# Mutating a minibinder against the thioester hydrolase YbgC

The target is acyl-CoA thioester hydrolase YbgC from the PVC group, possibly a single domain of it: MSETPLASCKTVIRVRYCETDAMSYLHHANFFNYFEIGRTELFRQQGGNYRTMEERGFFLVVVHIECDYKSPGRYDDELTLETRLARQTPAKLEHEYTVMRGETLIAKGKSTLACVDRTGQVQRLTDEILFGDRLSKSRV

The starting design is an 83-residue minibinder: DKIIYEEKKIIIIKRGDKKIIITLRFKLYKFGGQFFLDLEITIKELNGKSQRMLFYRIFSKDEKTSFKKAKKIIKRVIKKFFN

Co-folded model of the target and the binder:
């Protein structure tokens, strides 16, 4: 299932001092922020425009996200985040995340996003909602 | 939006010579016409390397239903972690 993702991207992240605790370990809550960076960039590479989607009244919201911490990250580490779109259904976008420092596995994660409108009502995920007319015009 | 309720609970489970600390954080708020309950679960083995953080956003039109769903999620997550 996660072996052949629908789409993927890699993002390089340098751990900043403000992201570490007093013992120079990367605070675990920052991994969710890294995951957001990764899936936002992946959506952009797929031709998505998050701002335009929101202007049309549709919002991707996290309904579940998790992180398994395998090894500590530290200030000034260079991390490679791989973000994979593992599944897309009318109800959900499911992403998987792998954070590496070189060959060392730092963390793994998963997220599930759903689409809501301005009233908080769940909407079906369609290509039109996700990409609108811009995708149909900008396909190469 | 506006936070209606916020709570933190800590559960300590002893399994053999291991101590597992489970921290639950709840934030209830409204977005549009629905109640959103954000549930954060942190599971840490005190003397070990295992640590896991999970987040769920639960929404419904009814506060009670949101907390019932959260309870089910917490039970499932704890059960799966100790599998």
């Amino acid at each position: 299932m996660s072996e052949t993702p629908l789409a993927s991207c890699k993002t390089v992240i340098r751990v900043r001092y403000c992201e570490t605790d007093a013992m120079s370990y990367l605070h675990h809550a920052n991994f969710f922020n890294y995951f957001e960076i990764g899936r936002t960039e992946l959506f952009r590479q797929q031709g998505g425009n998050y701002r335009t989607m929101e202007e049309r009244g549709f919002f991707l919201v996290v309904v579940h996200i998790e992180c398994d911490y395998k090894s500590p990250g530290r200030y000034d580490d260079e991390l490679t985040l791989e973000t994979r779109l593992a599944r897309q259904t009318p109800a959900k976008l499911e992403h998987e995340y792998t954070v590496m420092r070189g060959e060392t596995l730092i963390a793994k994660g998963k997220s599930t996003l759903a689409c809501v409108d301005r009233t908080g009502q769940v909407q079906r995920l369609t290509d039109e909602i996700l990409f609108g007319d811009r995708l149909s015009k900008s396909r190469v | 939006d506006k936070i209606i309720y916020e709570e933190k609970k800590i559960i300590i489970i002893k399994r053999g010579d291991k101590k597992i600390i489970i921290t639950l954080r709840f934030k209830l708020y409204k977005f549009g016409g629905q109640f959103f309950l954000d549930l954060e679960i942190t599971i840490k083995e005190l003397n070990g390397k295992s640590q896991r953080m999970l987040f769920y956003r639960i929404f419904s039109k009814d506060e009670k239903t949101s907390f019932k769903k959260a309870k089910k999620i917490i039970k499932r997550v704890i059960k799966k972690f100790f599998n």

The site centers on an exposed target strand, V62 to Y69, flanked by a helix carrying H28, A29 and F32 and by a loop around T119 and G120. The binder's fourth strand runs antiparallel to that strand, with positions 51, 53, 55 and 57 making backbone hydrogen bonds to target Y69, C67, I65 and V63, respectively. Binder positions 31 to 34 meet the loop.

All structures and binding outcomes here are computed predictions, not laboratory measurements. Each candidate mutates the running best, initially the starting design, and is compared with it.

## 1. Positions 51 and 57

Q to E at position 51 and R to E at position 57 are expected to reduce affinity sharply. Binder Q51 and R57 hold opposite ends of the paired strand, at target Y69 and V63, and the candidate has no reliable docked structure. Added negative charge may suit this strand poorly, given target E66 and D68.

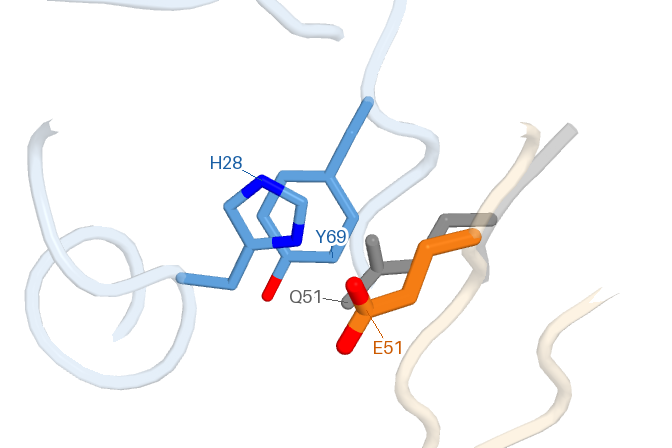
Q to E at position 51 near target H28 and Y69, with the old side chain gray, the new one orange and target residues blue. Throughout, dashed lines are the polar contacts of just the one model drawn; some don't hold up in repeat predictions, and the text doesn't count them.

## 2. Positions 51 and 61

With Q to K at position 51 and K to D at position 61, predicted binding is essentially unchanged. Binder K51 keeps its contacts with target Y69 and adds packing and a hydrogen bond with H28. Position 61 gives up a marginal contact with target Q121, and binder Q34 loses its hydrogen bond to G120. The running best stays.

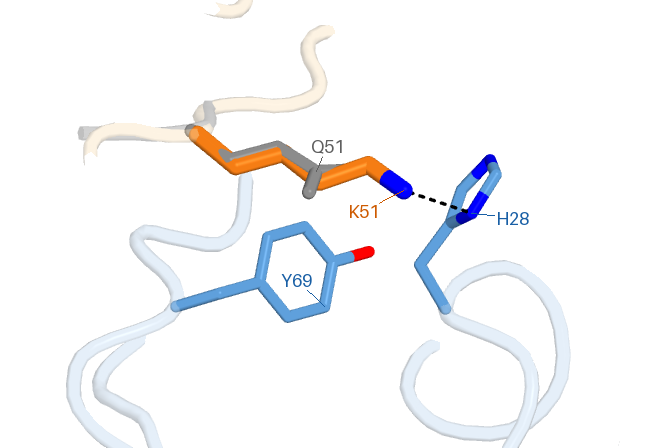
Q to K at position 51, beside target H28 and Y69.

## 3. Positions 34 and 55

The candidate with Q to H at position 34 and F to L at position 55 is predicted to bind more weakly. Binder H34 hydrogen-bonds to the backbone of target T119 in place of G120. The smaller L55 still meets target I65 but no longer reaches F32 or V62, suggesting an underfilled hydrophobic patch.

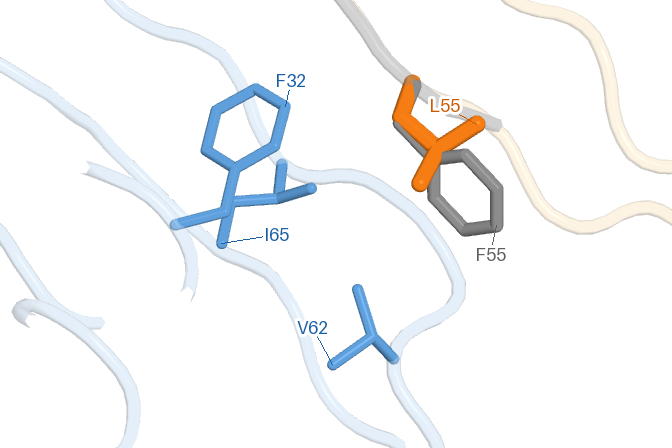
F to L at position 55, with target F32, V62 and I65.

## 4. Positions 34 and 57

Q to E at position 34 and R to H at position 57 give weaker predicted binding. Binder E34 has no stable contact with the target loop. H57 retains the backbone bond to target V63 but loses the packing that the long arginine makes on V62 and V63. Contacts with target T119 and E66 also fall away.

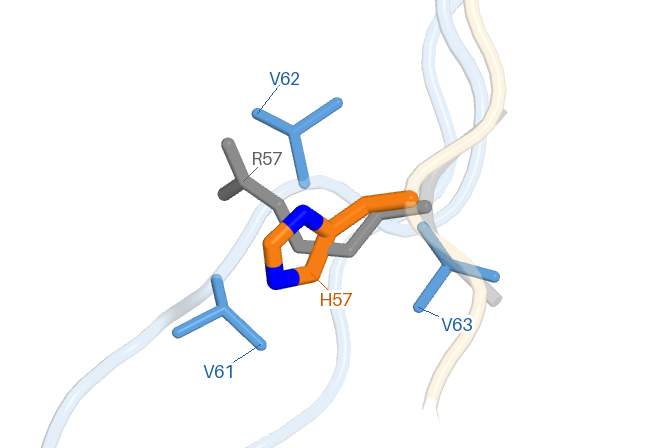
R to H at position 57, with target V61, V62 and V63.

## 5. Positions 56 and 57

Predicted binding is far weaker with Y to N at position 56 and R to I at position 57. The original binder residues cover target H64, V62 and V63. The model cannot place this candidate with confidence, so its contacts offer no explanation.

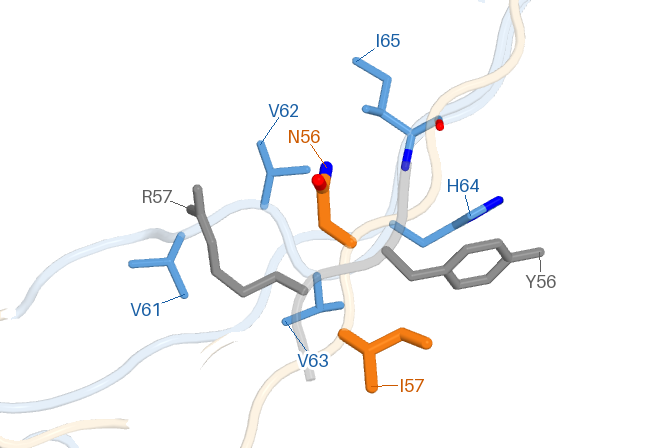
Y to N at position 56 and R to I at position 57, overlaid on the earlier design's pose beside target V61 to I65.

## 6. Positions 33 and 52

G to N at position 33 and R to K at position 52 are expected to enhance affinity. Binder N33 keeps the backbone bond to target T119, and K52, still positive, keeps the salt bridges to E66 and D68. Binder Q34 loses its hydrogen bond to G120, so these contacts leave the gain unexplained. Both mutations enter the running best.

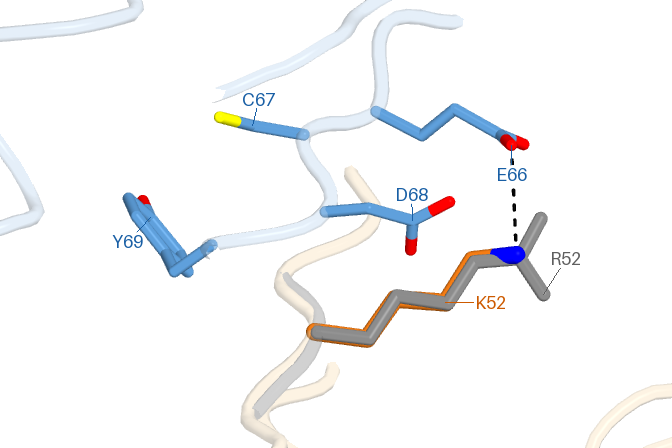
R to K at position 52, facing target E66, C67, D68 and Y69.

## 7. Positions 56 and 57

With Y to K at position 56 and R to Q at position 57, the binder is predicted to bind much more weakly. Binder K56 still rests on target H64, and Q57 keeps both packing and backbone bonding with V63. The contacts do not account for the drop, although this is another setback involving the loss of R57.

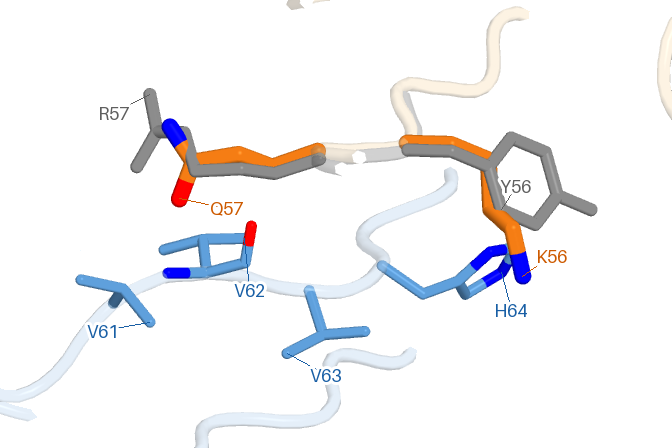
Y to K at position 56 and R to Q at position 57, along target V61 to H64.

## 8. Positions 32 and 51

G to T at position 32 and Q to I at position 51 leave predicted affinity about level. Binder I51 keeps only the backbone bond to target Y69, while neighboring S50 takes over contact with H28 and Y69. T32 makes no lasting contact, and binder positions 31, 33 and 34 lose contacts with the target loop. Neither mutation is kept.

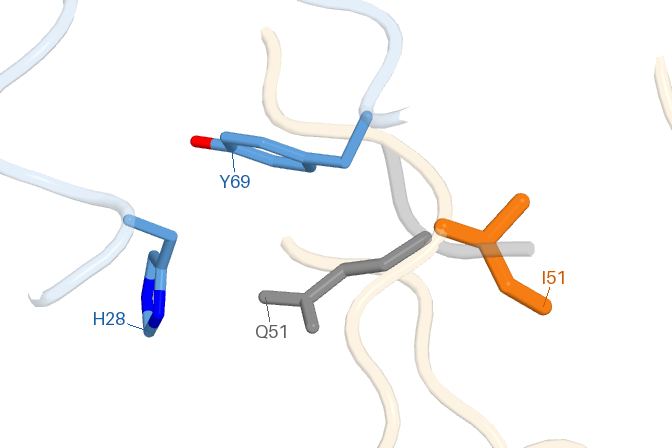
Q to I at position 51, near target H28 and Y69.

## 9. Positions 55 and 59

A large reduction in affinity is expected from F to E at position 55 and F to Y at position 59. The binder's two phenylalanines lie on hydrophobic surface, F55 on target V62 and I65, and F59 on V63, V116 and V122. No dependable complex emerges, plausibly because burying a carboxylate among such residues is costly.

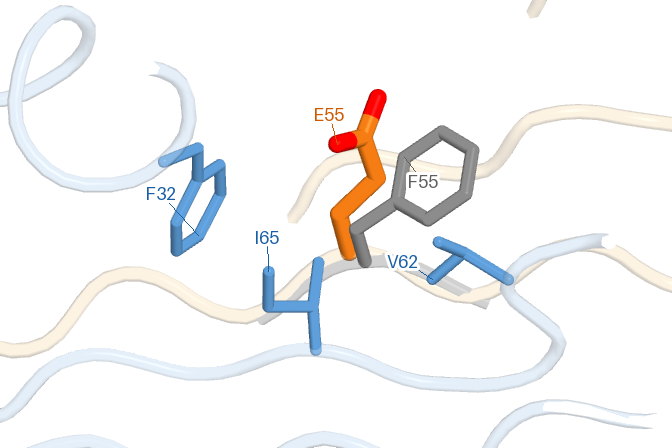
F to E at position 55, with target F32, V62 and I65.

## 10. Positions 52 and 55

K to V at position 52 and F to H at position 55 make predicted binding much weaker. Binder V52 cannot form salt bridges with target E66 and D68, and the smaller, more polar H55 keeps I65 but loses V62. Either loss could contribute.

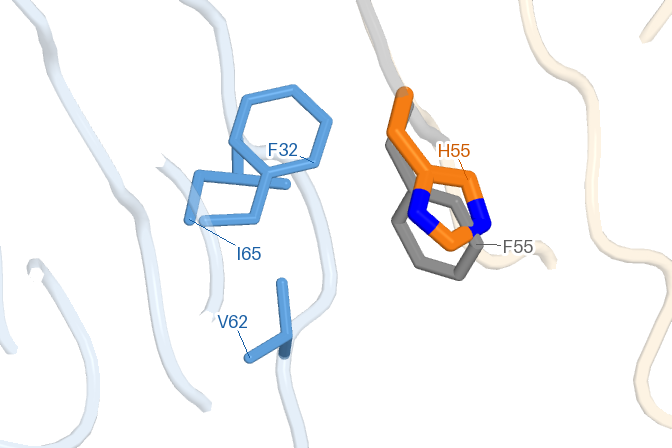
F to H at position 55, with target F32, V62 and I65.

## 11. Positions 34 and 59

The candidate with Q to H at position 34 and F to I at position 59 is predicted to bind more tightly. Binder H34 adds a hydrogen bond to the target T119 backbone and packs on Q121 as well as G120. I59 only grazes the valines, so a ring there seems dispensable. Both mutations are carried forward, and the success of H34 here points toward L55 as the liability in candidate 3.

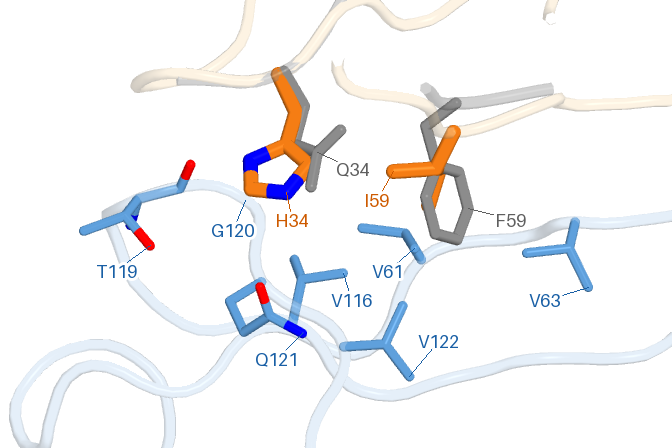
F to I at position 59 and Q to H at position 34, with target V61, V63, V116 and T119 to V122.

## 12. Positions 51 and 56

Predicted binding is stronger with Q to I at position 51 and Y to S at position 56. Binder I51 keeps the backbone bond to target Y69 but gives up side-chain contact with H28 and Y69. S56 hydrogen-bonds to target H64 where tyrosine packed on it, while binder L54 now meets H64 and S50 meets Y69. Since I51 appeared in a neutral pair earlier, serine may be the larger contributor, though it is never tested alone. Both join the running best.

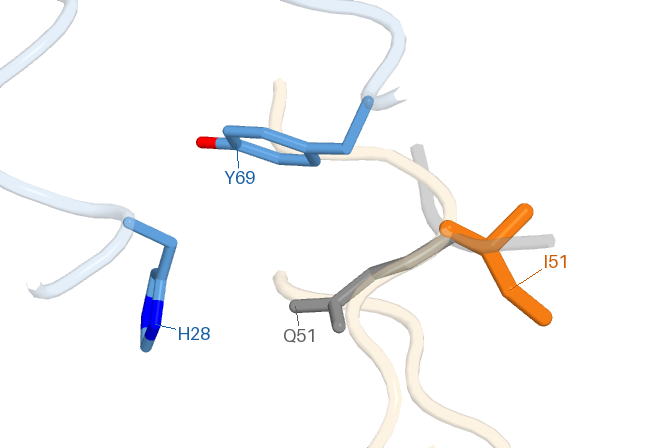
Q to I at position 51, beside target H28 and Y69.

## 13. Positions 53 and 66

M to E at position 53 and S to A at position 66 are expected to reduce affinity. Binder position 66, in a helix, has no steady target contact either way. E53 keeps methionine's packing on target F32 and Y69 and adds hydrogen bonds to H28 and Y69. These may not repay the cost of stripping water from a charge between aromatic rings.

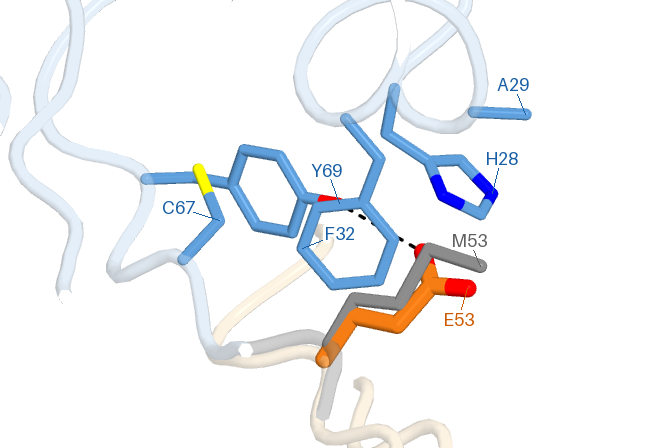
M to E at position 53, among target H28, A29, F32, C67 and Y69.

## 14. Positions 55 and 56

With F to E at position 55 and S to Y at position 56, predicted binding weakens. Binder E55 still touches target F32 but loses its packing on V62 and I65. Restoring Y56 trades the hydrogen bond to target H64 for packing, and binder L54 loses contact with that histidine. Both changes plausibly hurt.

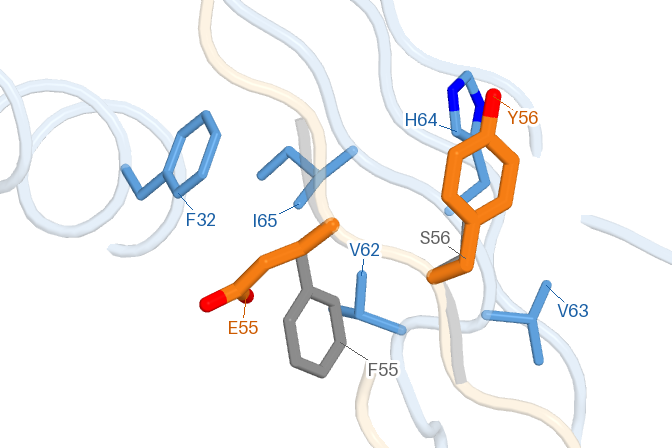
F to E at position 55 and S to Y at position 56, with target F32 and V62 to I65.

## 15. Positions 31 and 56

F to H at position 31 and S to M at position 56 yield a candidate predicted to bind more weakly. Binder F31 packs on target F59, R118 and G120, whereas the more polar H31 merely skims the loop. M56 leans on target H64 without serine's hydrogen bond, and binder F55 loses its backbone bond to H64 too.

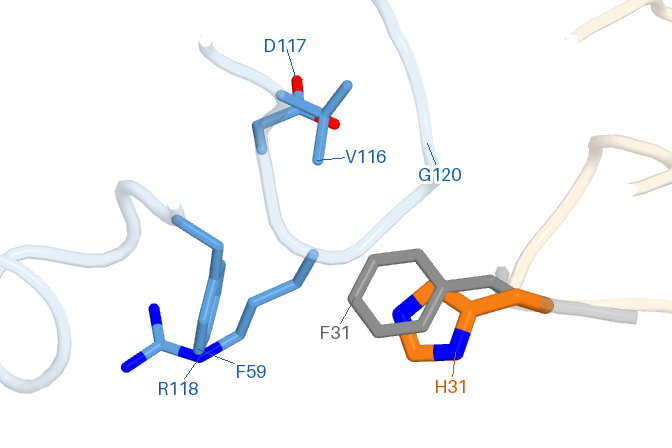
F to H at position 31, with target F59, V116, D117, R118 and G120.

## 16. Positions 50 and 55

Affinity is expected to fall with S to V at position 50 and F to Y at position 55. Binder V50 adds packing on target H28. Y55 keeps V62 and I65 but loses target F32 and the bond to H64, suggesting that even an added hydroxyl fits this patch poorly.

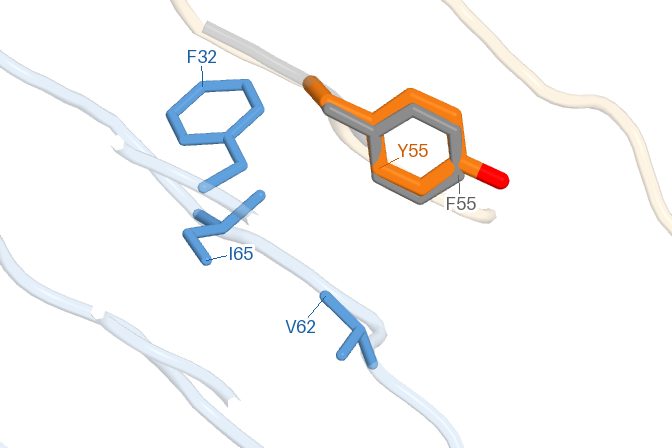
F to Y at position 55, with target F32, V62 and I65.

## 17. Positions 33 and 51

N to E at position 33 and I to M at position 51 result in weaker predicted binding. Both binder positions keep their backbone bonds, to target T119 and Y69. M51 gains packing on H28 and Y69 while binder S50 loses Y69, an exchange that does not clearly explain the result.

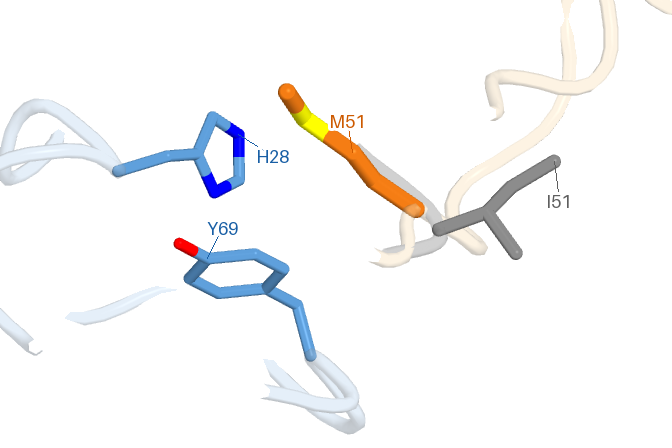
I to M at position 51, beside target H28 and Y69.

## 18. Positions 31 and 52

With F to Y at position 31 and K to H at position 52, the binder is predicted to bind more weakly. Binder Y31 keeps target G120 but loses F59 and R118. H52, probably mostly neutral, replaces the salt bridges to target E66 and D68 with packing and a hydrogen bond to D68. Contacts around target H28 and Y69 also rearrange.

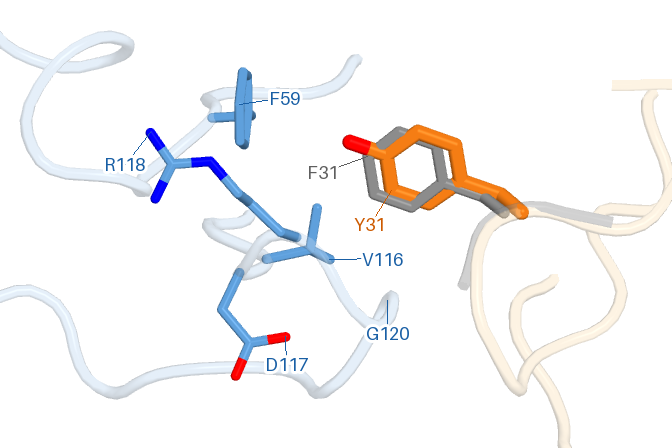
F to Y at position 31, with target F59, V116, D117, R118 and G120.

## The resulting design

The overall best is candidate 12: DKIIYEEKKIIIIKRGDKKIIITLRFKLYKFGNHFFLDLEITIKELNGKSIKMLFSRIISKDEKTSFKKAKKIIKRVIKKFFN

It carries N33, H34, I51, K52, S56 and I59. Its interface is modelled with confidence, and it is predicted to bind far more tightly than the starting design.

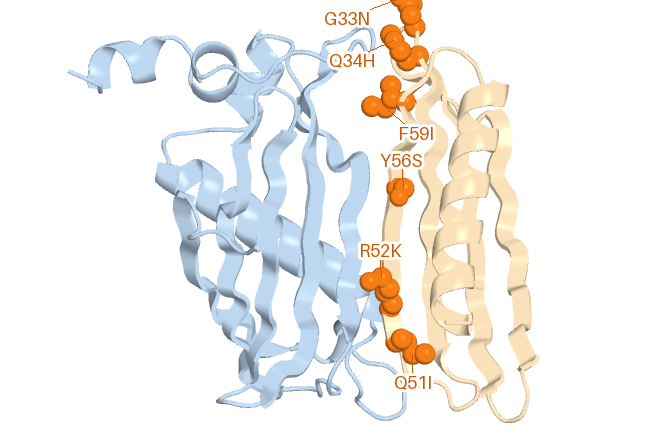
The final complex, with the target pale blue, the binder pale orange and side chains that differ from the start as orange spheres.

## What this target wants

The predictions favor a binder strand paired with target V63 to Y69, with side chains matched to each face. Because mutations come in pairs, individual preferences remain inferences.

On the hydrophobic face, they favor binder F55 against target F32, V62 and I65, and M53 against F32 and Y69. On the polar face, they favor a positive residue at binder position 52 for target E66 and D68, and a small hydrogen-bonding serine at 56 for H64. Binder R57 is worth keeping beside target V62 and V63, as every candidate replacing it has weaker predicted binding. At the target loop, binder F31 and H34 are favored, while binder positions 51 and 59 allow more variation.

The predictions argue against acidic residues at binder positions 53, 55 and 57, smaller or more polar replacements for F31 or F55, and loss of the charge at 52. Extra contacts alone do not ensure stronger predicted binding.